# Mutational analysis of an antibody Fv against a Bacillota glutaredoxin domain-containing protein

Target sequence: MVTFYGSHICGGCREAKELFAQKGFSDFQFVEITESTDNLRAFLQLRDHREELRQAREAGMIGIPCFVREDGSITLEAADVLKEAGLGC

Starting Fv: VH: EVQLVESGGGLVQPGRSLRLSCTASGFKLRDYYMDWVRQAPGKGLEWVAEIYPSYRGYHTEYAESVKGRFTISRDDSKSIVYLQMNSLRTEDTALYYCTRESLNYDWGSQRTGMDVWGKGTTVTVSS VL: DIQMTQSPSSVSASVGDRVTITCRASQSIVSYLNWYQQKPGKAPKLLIYKAYNLQSGVPSRFSGSGSGTDFTLTISSLQPEDFASYFCQQDVFTPYTFGGGTKVEME

The site on the glutaredoxin domain-containing protein comprised helical segments around Gly11–Lys23, Glu51–Ala59 and Ala78–Lys83, with their adjoining loops. It mixed charged residues, including Glu15, Arg54, Glu77 and Asp80, with nonpolar ones such as Leu19, Met61 and Leu82.

Antibody residues are marked HC (heavy chain) or LC (light chain), and unmarked residues belong to the target. Numbering is sequential along each chain. Each variant was compared with the parent, the best design up to that point. All structures and all gains, losses and neutral effects were computed rather than measured.

## The CDR-H3 loop and neighbouring CDR-H2

HC Gly108Ile, in CDR-H3, was predicted to be neutral. The glycine had only grazed Ile64, and isoleucine found no lasting partner, while the adjacent HC Trp107 lost its packing against Ile9 and Cys10. The starting design remained the parent.

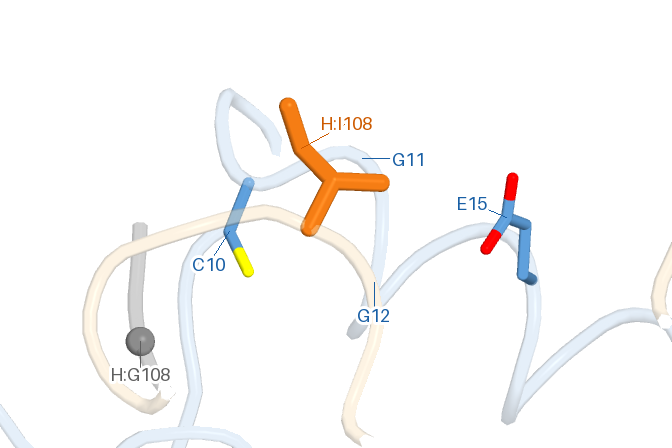
HC Gly108Ile near Cys10, Gly11, Gly12 and Glu15, with the old residue in gray, the new one in orange and target residues in blue. Throughout, dashed lines are the polar contacts of just the one model drawn; some don't hold up in repeat predictions, and the text doesn't count them.

With HC Tyr105Phe/Asp106Gly, the modelled interface improved, and both mutations were kept. The tyrosine had brushed Met61, whereas phenylalanine packed against Gln55, Ala56, Met61 and Leu76 and formed a main-chain hydrogen bond with Gly63. The aspartate had lacked a stable contact, and glycine lay lightly against Met61 and Ile64. Losing the hydroxyl and gaining backbone freedom may have let the ring settle on this largely nonpolar patch, although the two contributions were not separated.

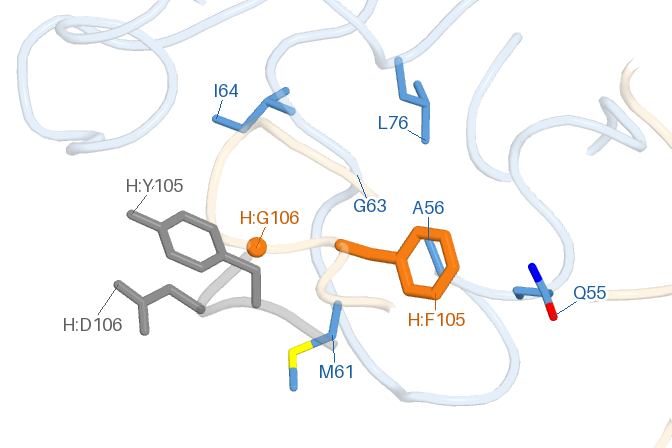
HC Tyr105Phe/Asp106Gly with Gln55, Ala56, Met61, Gly63, Ile64 and Leu76.

HC Trp107Phe outperformed the new parent in silico and was carried forward. Both rings made only glancing contacts, around Gly12 and Pro65. However, HC Gly106 gained a main-chain hydrogen bond with Gly12, HC Phe105 reached Ala59, and HC Tyr55 packed against Gln55. The smaller ring probably let the loop seat better, outweighing losses that included the bonds from LC Lys50 and LC Tyr52 to Glu15.

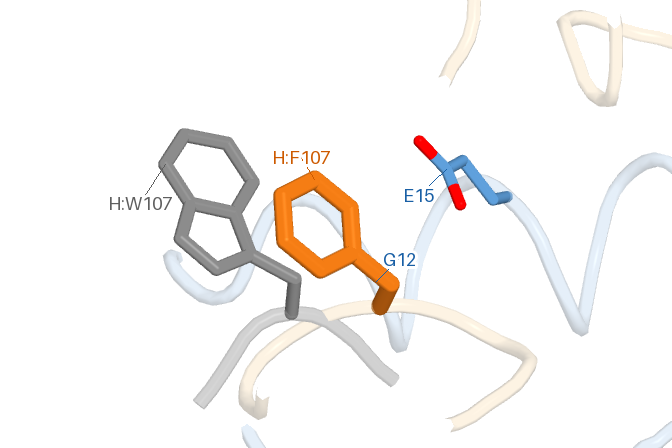
HC Trp107Phe beside Gly12 and Glu15.

HC Tyr55Phe/Gly106Pro, spanning CDR-H2 and CDR-H3, was predicted to destabilize the complex severely and was discarded. Phenylalanine kept the tyrosine's packing against Glu51 and Gln55 and added Glu52, but proline lost the glycine's bond to Gly12. The binding pose shifted, and HC Phe105 came away from Gln55 and Ala56. Proline, which restricts the backbone and lacks an amide hydrogen, was the likelier cause, though it was not tested alone.

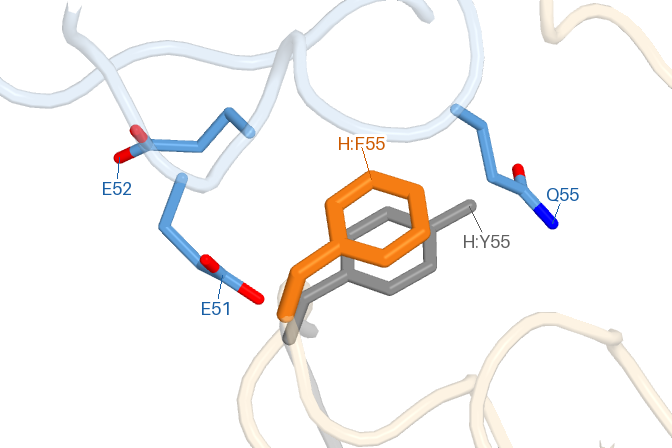
HC Tyr55Phe with Glu51, Glu52 and Gln55.

The CDR-H3 pair HC Gly106Phe/Gln110Arg underperformed in silico and was not retained. Phenylalanine exchanged the Gly12 bond for packing against Met61. Arginine lay against Glu77 but lost the glutamine's Leu76 contact and backbone hydrogen bond to Glu77. HC Gly108 also lost its backbone bonds to Glu15 and Ala78, suggesting that the new side-chain contacts could not make up for a poorly anchored main chain.

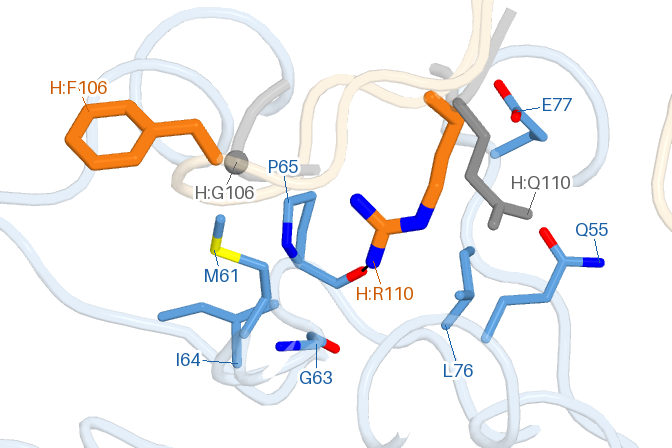
HC Gly106Phe/Gln110Arg among target residues including Met61, Ile64, Leu76 and Glu77.

HC Phe105Thr was predicted to be deleterious, so phenylalanine stayed. The ring had covered Gln55, Ala56, Ala59 and Met61, whereas threonine scarcely reached Met61. HC Leu103 and HC Phe107 picked up contacts, but the bond between HC Gly106 and Gly12 disappeared. A short, polar side chain appeared unable to fill this patch.

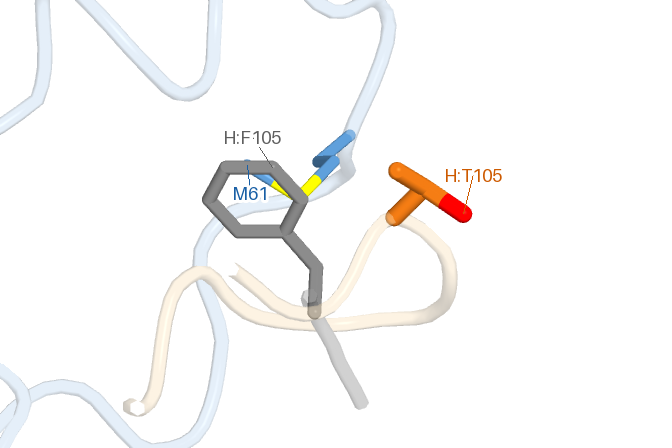
HC Phe105Thr next to Met61.

In CDR-H2, HC Arg56Gln was predicted to stabilize the complex and entered the parent. Arginine had formed a salt bridge with Asp80 but also sat near the like-charged Arg69. Glutamine only skimmed Glu52, Ile74 and Thr75, while HC Tyr52 gained packing and a hydrogen bond with Asp80, and HC Tyr33 packed against Glu77. Relief of repulsion, with a neighbour taking over Asp80, plausibly repaid the lost salt bridge.

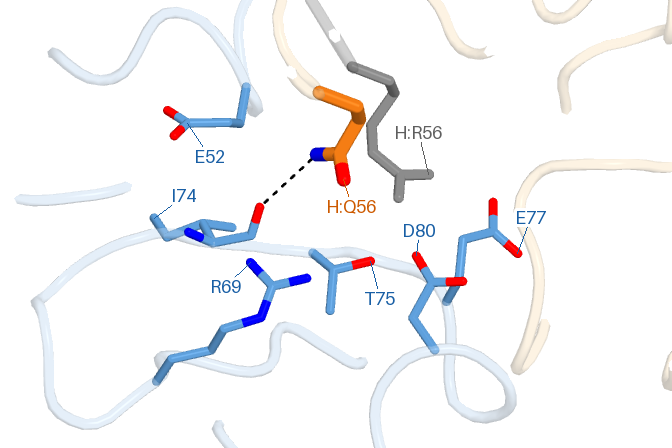
HC Arg56Gln with Glu52, Arg69, Ile74, Thr75, Glu77 and Asp80.

## The light chain around Leu19

With LC Val30Tyr, in CDR-L1, the modelled interface deteriorated sharply, and the mutation was dropped. Tyrosine preserved the valine's packing against Glu18 and Leu19 and hydrogen-bonded to Gln22, which lost its bond to LC Ser28. This exchange did not explain so large an effect, although the ring may have been too bulky beside the helix.

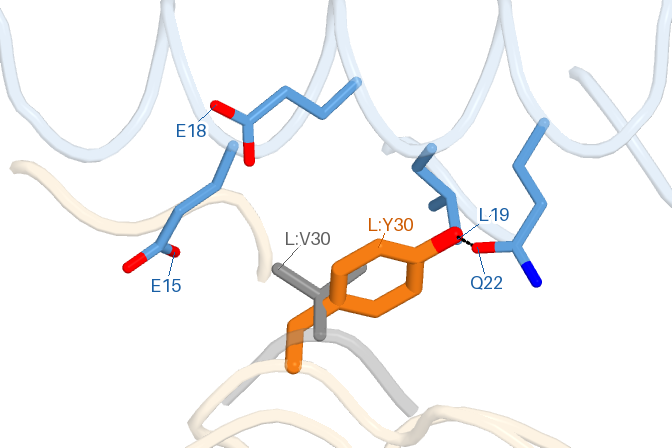
LC Val30Tyr beside Glu15, Glu18, Leu19 and Gln22.

LC Phe93Gly, in CDR-L3, underperformed the parent in silico and was set aside. Phenylalanine had rested against Leu19, Lys23, Leu82 and Gly88, while glycine made only a marginal contact with Cys89. The loss of buried nonpolar surface probably outweighed the contacts gained by HC Arg111 and LC Ile2.

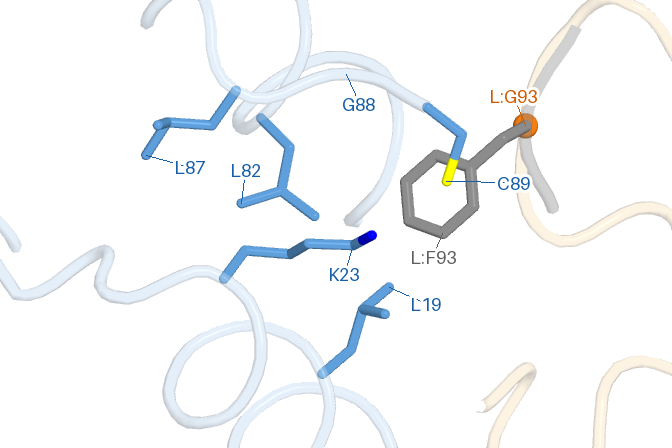
LC Phe93Gly with Leu19, Lys23, Leu82, Leu87, Gly88 and Cys89.

## CDR-H3 at Glu77, Ala78 and Met61

HC Ser109Arg was predicted to be neutral and was not adopted. The serine's hydrogen bond to Glu77 gave way to packing and a salt bridge, and HC Arg111 gained contacts with Glu77 and Asp80. Meanwhile, HC Tyr33 lost its hold on Glu77 and HC Gly106 its bond to Gly12. At an already well-engaged acid, the added charge seemed merely to redistribute interactions.

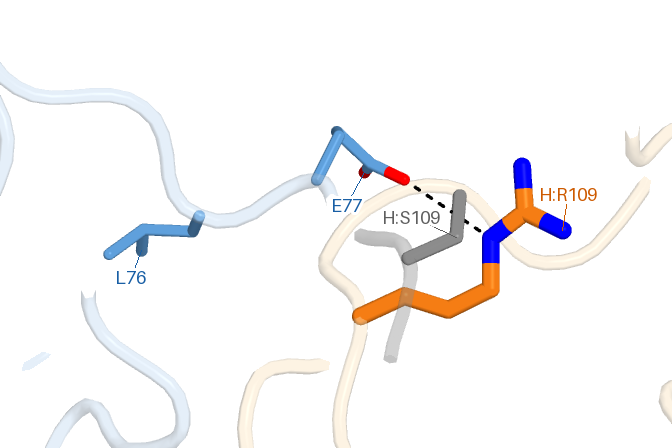
HC Ser109Arg near Leu76 and Glu77.

HC Gly108Tyr was predicted to destabilize the complex, leaving the parent unchanged. In this parent, the glycine formed a main-chain hydrogen bond with Ala78. Tyrosine gave that up for faint contacts with Gly12 and Glu15, and HC Gly106 lost its Gly12 bond. Isoleucine may have been tolerated here earlier because the starting loop had neither bond to lose.

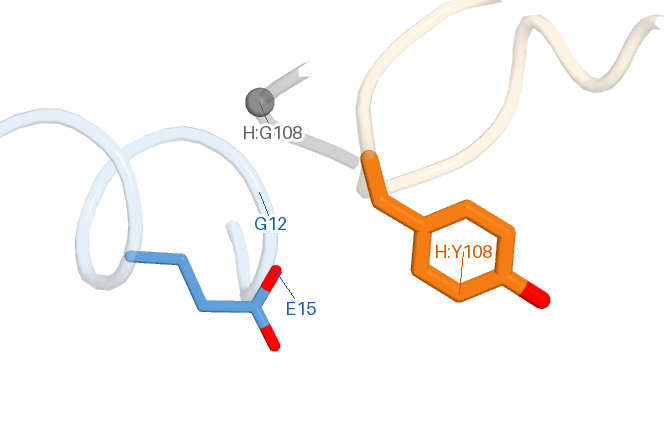
HC Gly108Tyr next to Gly12 and Glu15.

HC Phe105Met left the modelled interface about as favorable as before, and phenylalanine was retained. Methionine kept the packing against Ala56 and Met61, though not Gln55 or Ala59. Set beside the threonine result, this suggested that the position needed a sizeable hydrophobic group but not necessarily a ring.

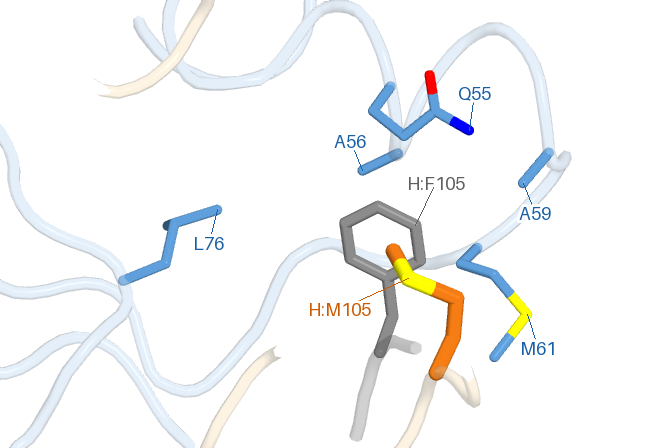
HC Phe105Met with Gln55, Ala56, Ala59, Met61 and Leu76.

## The heavy chain at Arg54 and Asp80

In CDR-H1, HC Asp31Tyr was predicted to be deleterious and was not kept. Aspartate had made a salt bridge with Arg54, along with packing and a backbone hydrogen bond to Gln55. Tyrosine lay against both residues and hydrogen-bonded to Glu58, apparently a poor substitute for the charge pair and backbone bond.

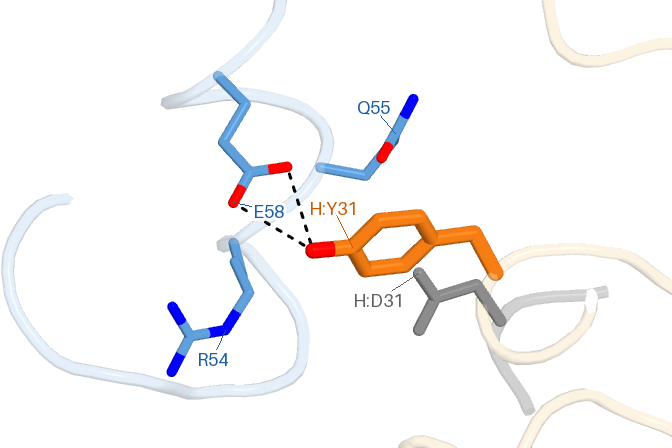
HC Asp31Tyr beside Arg54, Gln55 and Glu58.

In CDR-H2, HC Tyr52Arg was predicted to be beneficial, and this variant became the parent. A salt bridge with Asp80 replaced the tyrosine's hydrogen bond and packing there. Contacts also formed between HC Leu103 and Gln55, LC Tyr52 and Glu15, and LC Phe93 and Cys89. Unlike the earlier HC Arg56, this arginine reached Asp80 without a close approach to Arg69, which may explain why the charge suited this position better.

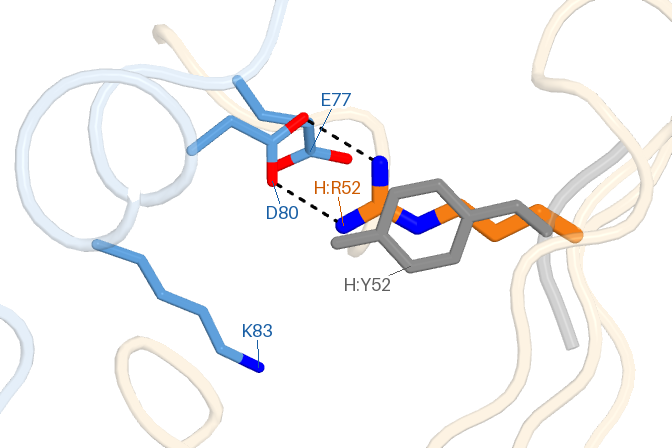
HC Tyr52Arg with Glu77, Asp80 and Lys83.

HC Arg52Tyr/Gly106Ser underperformed in silico, and neither mutation was carried forward. The reversion traded the Asp80 salt bridge back for a hydrogen bond and packing. Serine lost the glycine's main-chain bond and only brushed Gly12 and Met61. Because the preceding comparison had already favored arginine over tyrosine, any additional cost of the serine remained uncertain.

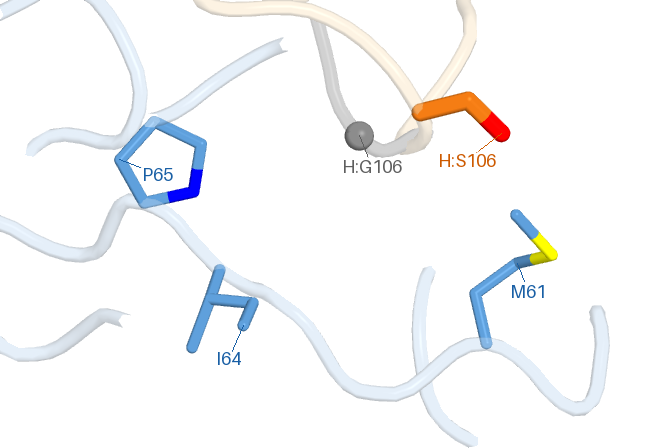
HC Gly106Ser near Met61, Ile64 and Pro65.

## The heavy chain along the Gly12 and Gln55 helices

On introducing HC Gly108His, the modelled interface deteriorated, so glycine was retained. Histidine packed against Cys10, Gly11 and Gly12 and hydrogen-bonded to the Gly12 backbone. However, the glycine's bond to Ala78 was lost, as was that from HC Gly106 to Gly12. As with tyrosine, a side chain here seemed to unseat the remodelled loop, even when it made contacts of its own.

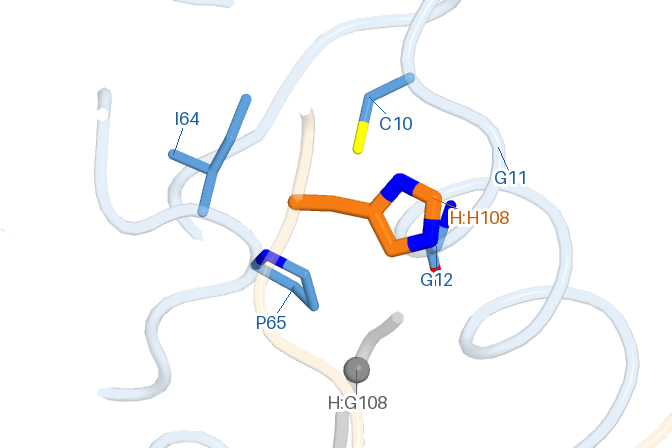
HC Gly108His with Cys10, Gly11, Gly12, Ile64 and Pro65.

HC Leu103Ile, in CDR-H3, performed on a par with the parent in silico and did not replace it. The leucine's packing against Gln55 dwindled to a light touch. HC Gly108 gained a backbone bond to Glu15, while LC Val30 and LC Tyr52 lost contact with that residue. Close packing at HC position 103 therefore appeared to matter little.

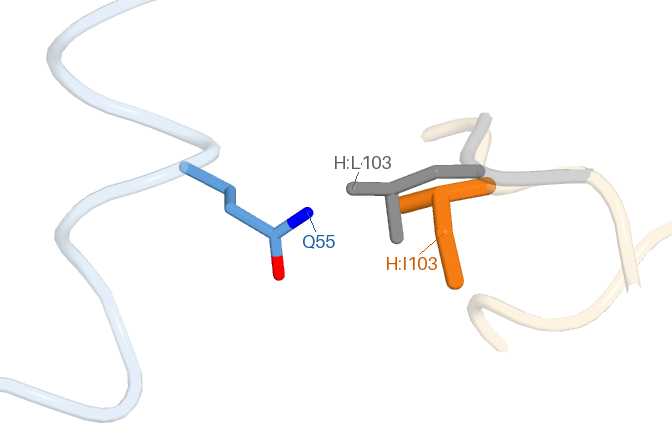
HC Leu103Ile next to Gln55.

HC Arg30Ser, in CDR-H1, was predicted to be neutral, and the parent stood. Arginine had formed a salt bridge with Glu51 while lying close to Arg54, and serine made no persistent contact. The attraction and repulsion removed together may have roughly cancelled.

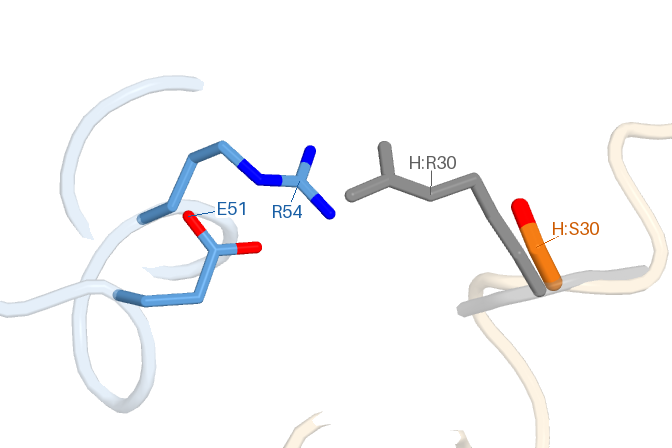
HC Arg30Ser beside Glu51 and Arg54.

## The interface as a whole

The best design carried HC Tyr52Arg/Arg56Gln/Tyr105Phe/Asp106Gly/Trp107Phe and an unchanged light chain. It far outperformed the starting Fv in silico, and its interface was predicted with confidence.

Final Fv: VH: EVQLVESGGGLVQPGRSLRLSCTASGFKLRDYYMDWVRQAPGKGLEWVAEIRPSYQGYHTEYAESVKGRFTISRDDSKSIVYLQMNSLRTEDTALYYCTRESLNFGFGSQRTGMDVWGKGTTVTVSS VL: DIQMTQSPSSVSASVGDRVTITCRASQSIVSYLNWYQQKPGKAPKLLIYKAYNLQSGVPSRFSGSGSGTDFTLTISSLQPEDFASYFCQQDVFTPYTFGGGTKVEME

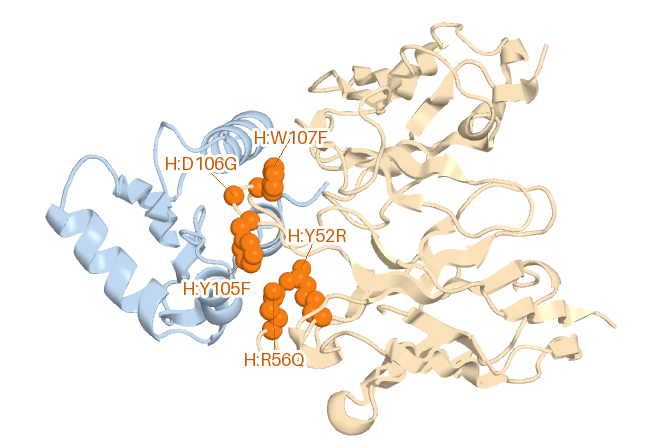
The final complex, with the target in pale blue, the Fv in pale orange and side chains that differ from the start as orange spheres.

Against this target, the predictions favored a CDR-H3 loop lying close enough to bond through its main chain. That meant a large hydrophobic residue, phenylalanine or methionine, at HC 105 against Ala56 and Met61, glycines at HC 106 and HC 108 to meet Gly12 and Ala78, and phenylalanine rather than tryptophan at HC 107. Around the loop, they favored aspartate at HC 31 opposite Arg54, arginine at HC 52 opposite Asp80, and uncharged glutamine at HC 56. On the light chain, they preferred a compact valine at LC 30 and phenylalanine at LC 93 over Leu19 and Leu82.

The predictions argued against stripping hydrophobic bulk from HC 105 or LC 93, placing rings at HC 31, HC 108 or LC 30, and putting positive charge near Arg69. Replacing HC Gly106 also looked unfavorable, although it was only tested alongside other mutations. New side-chain contacts brought no predicted benefit when they came at the expense of the loop's main-chain bonds to Gly12 or Ala78.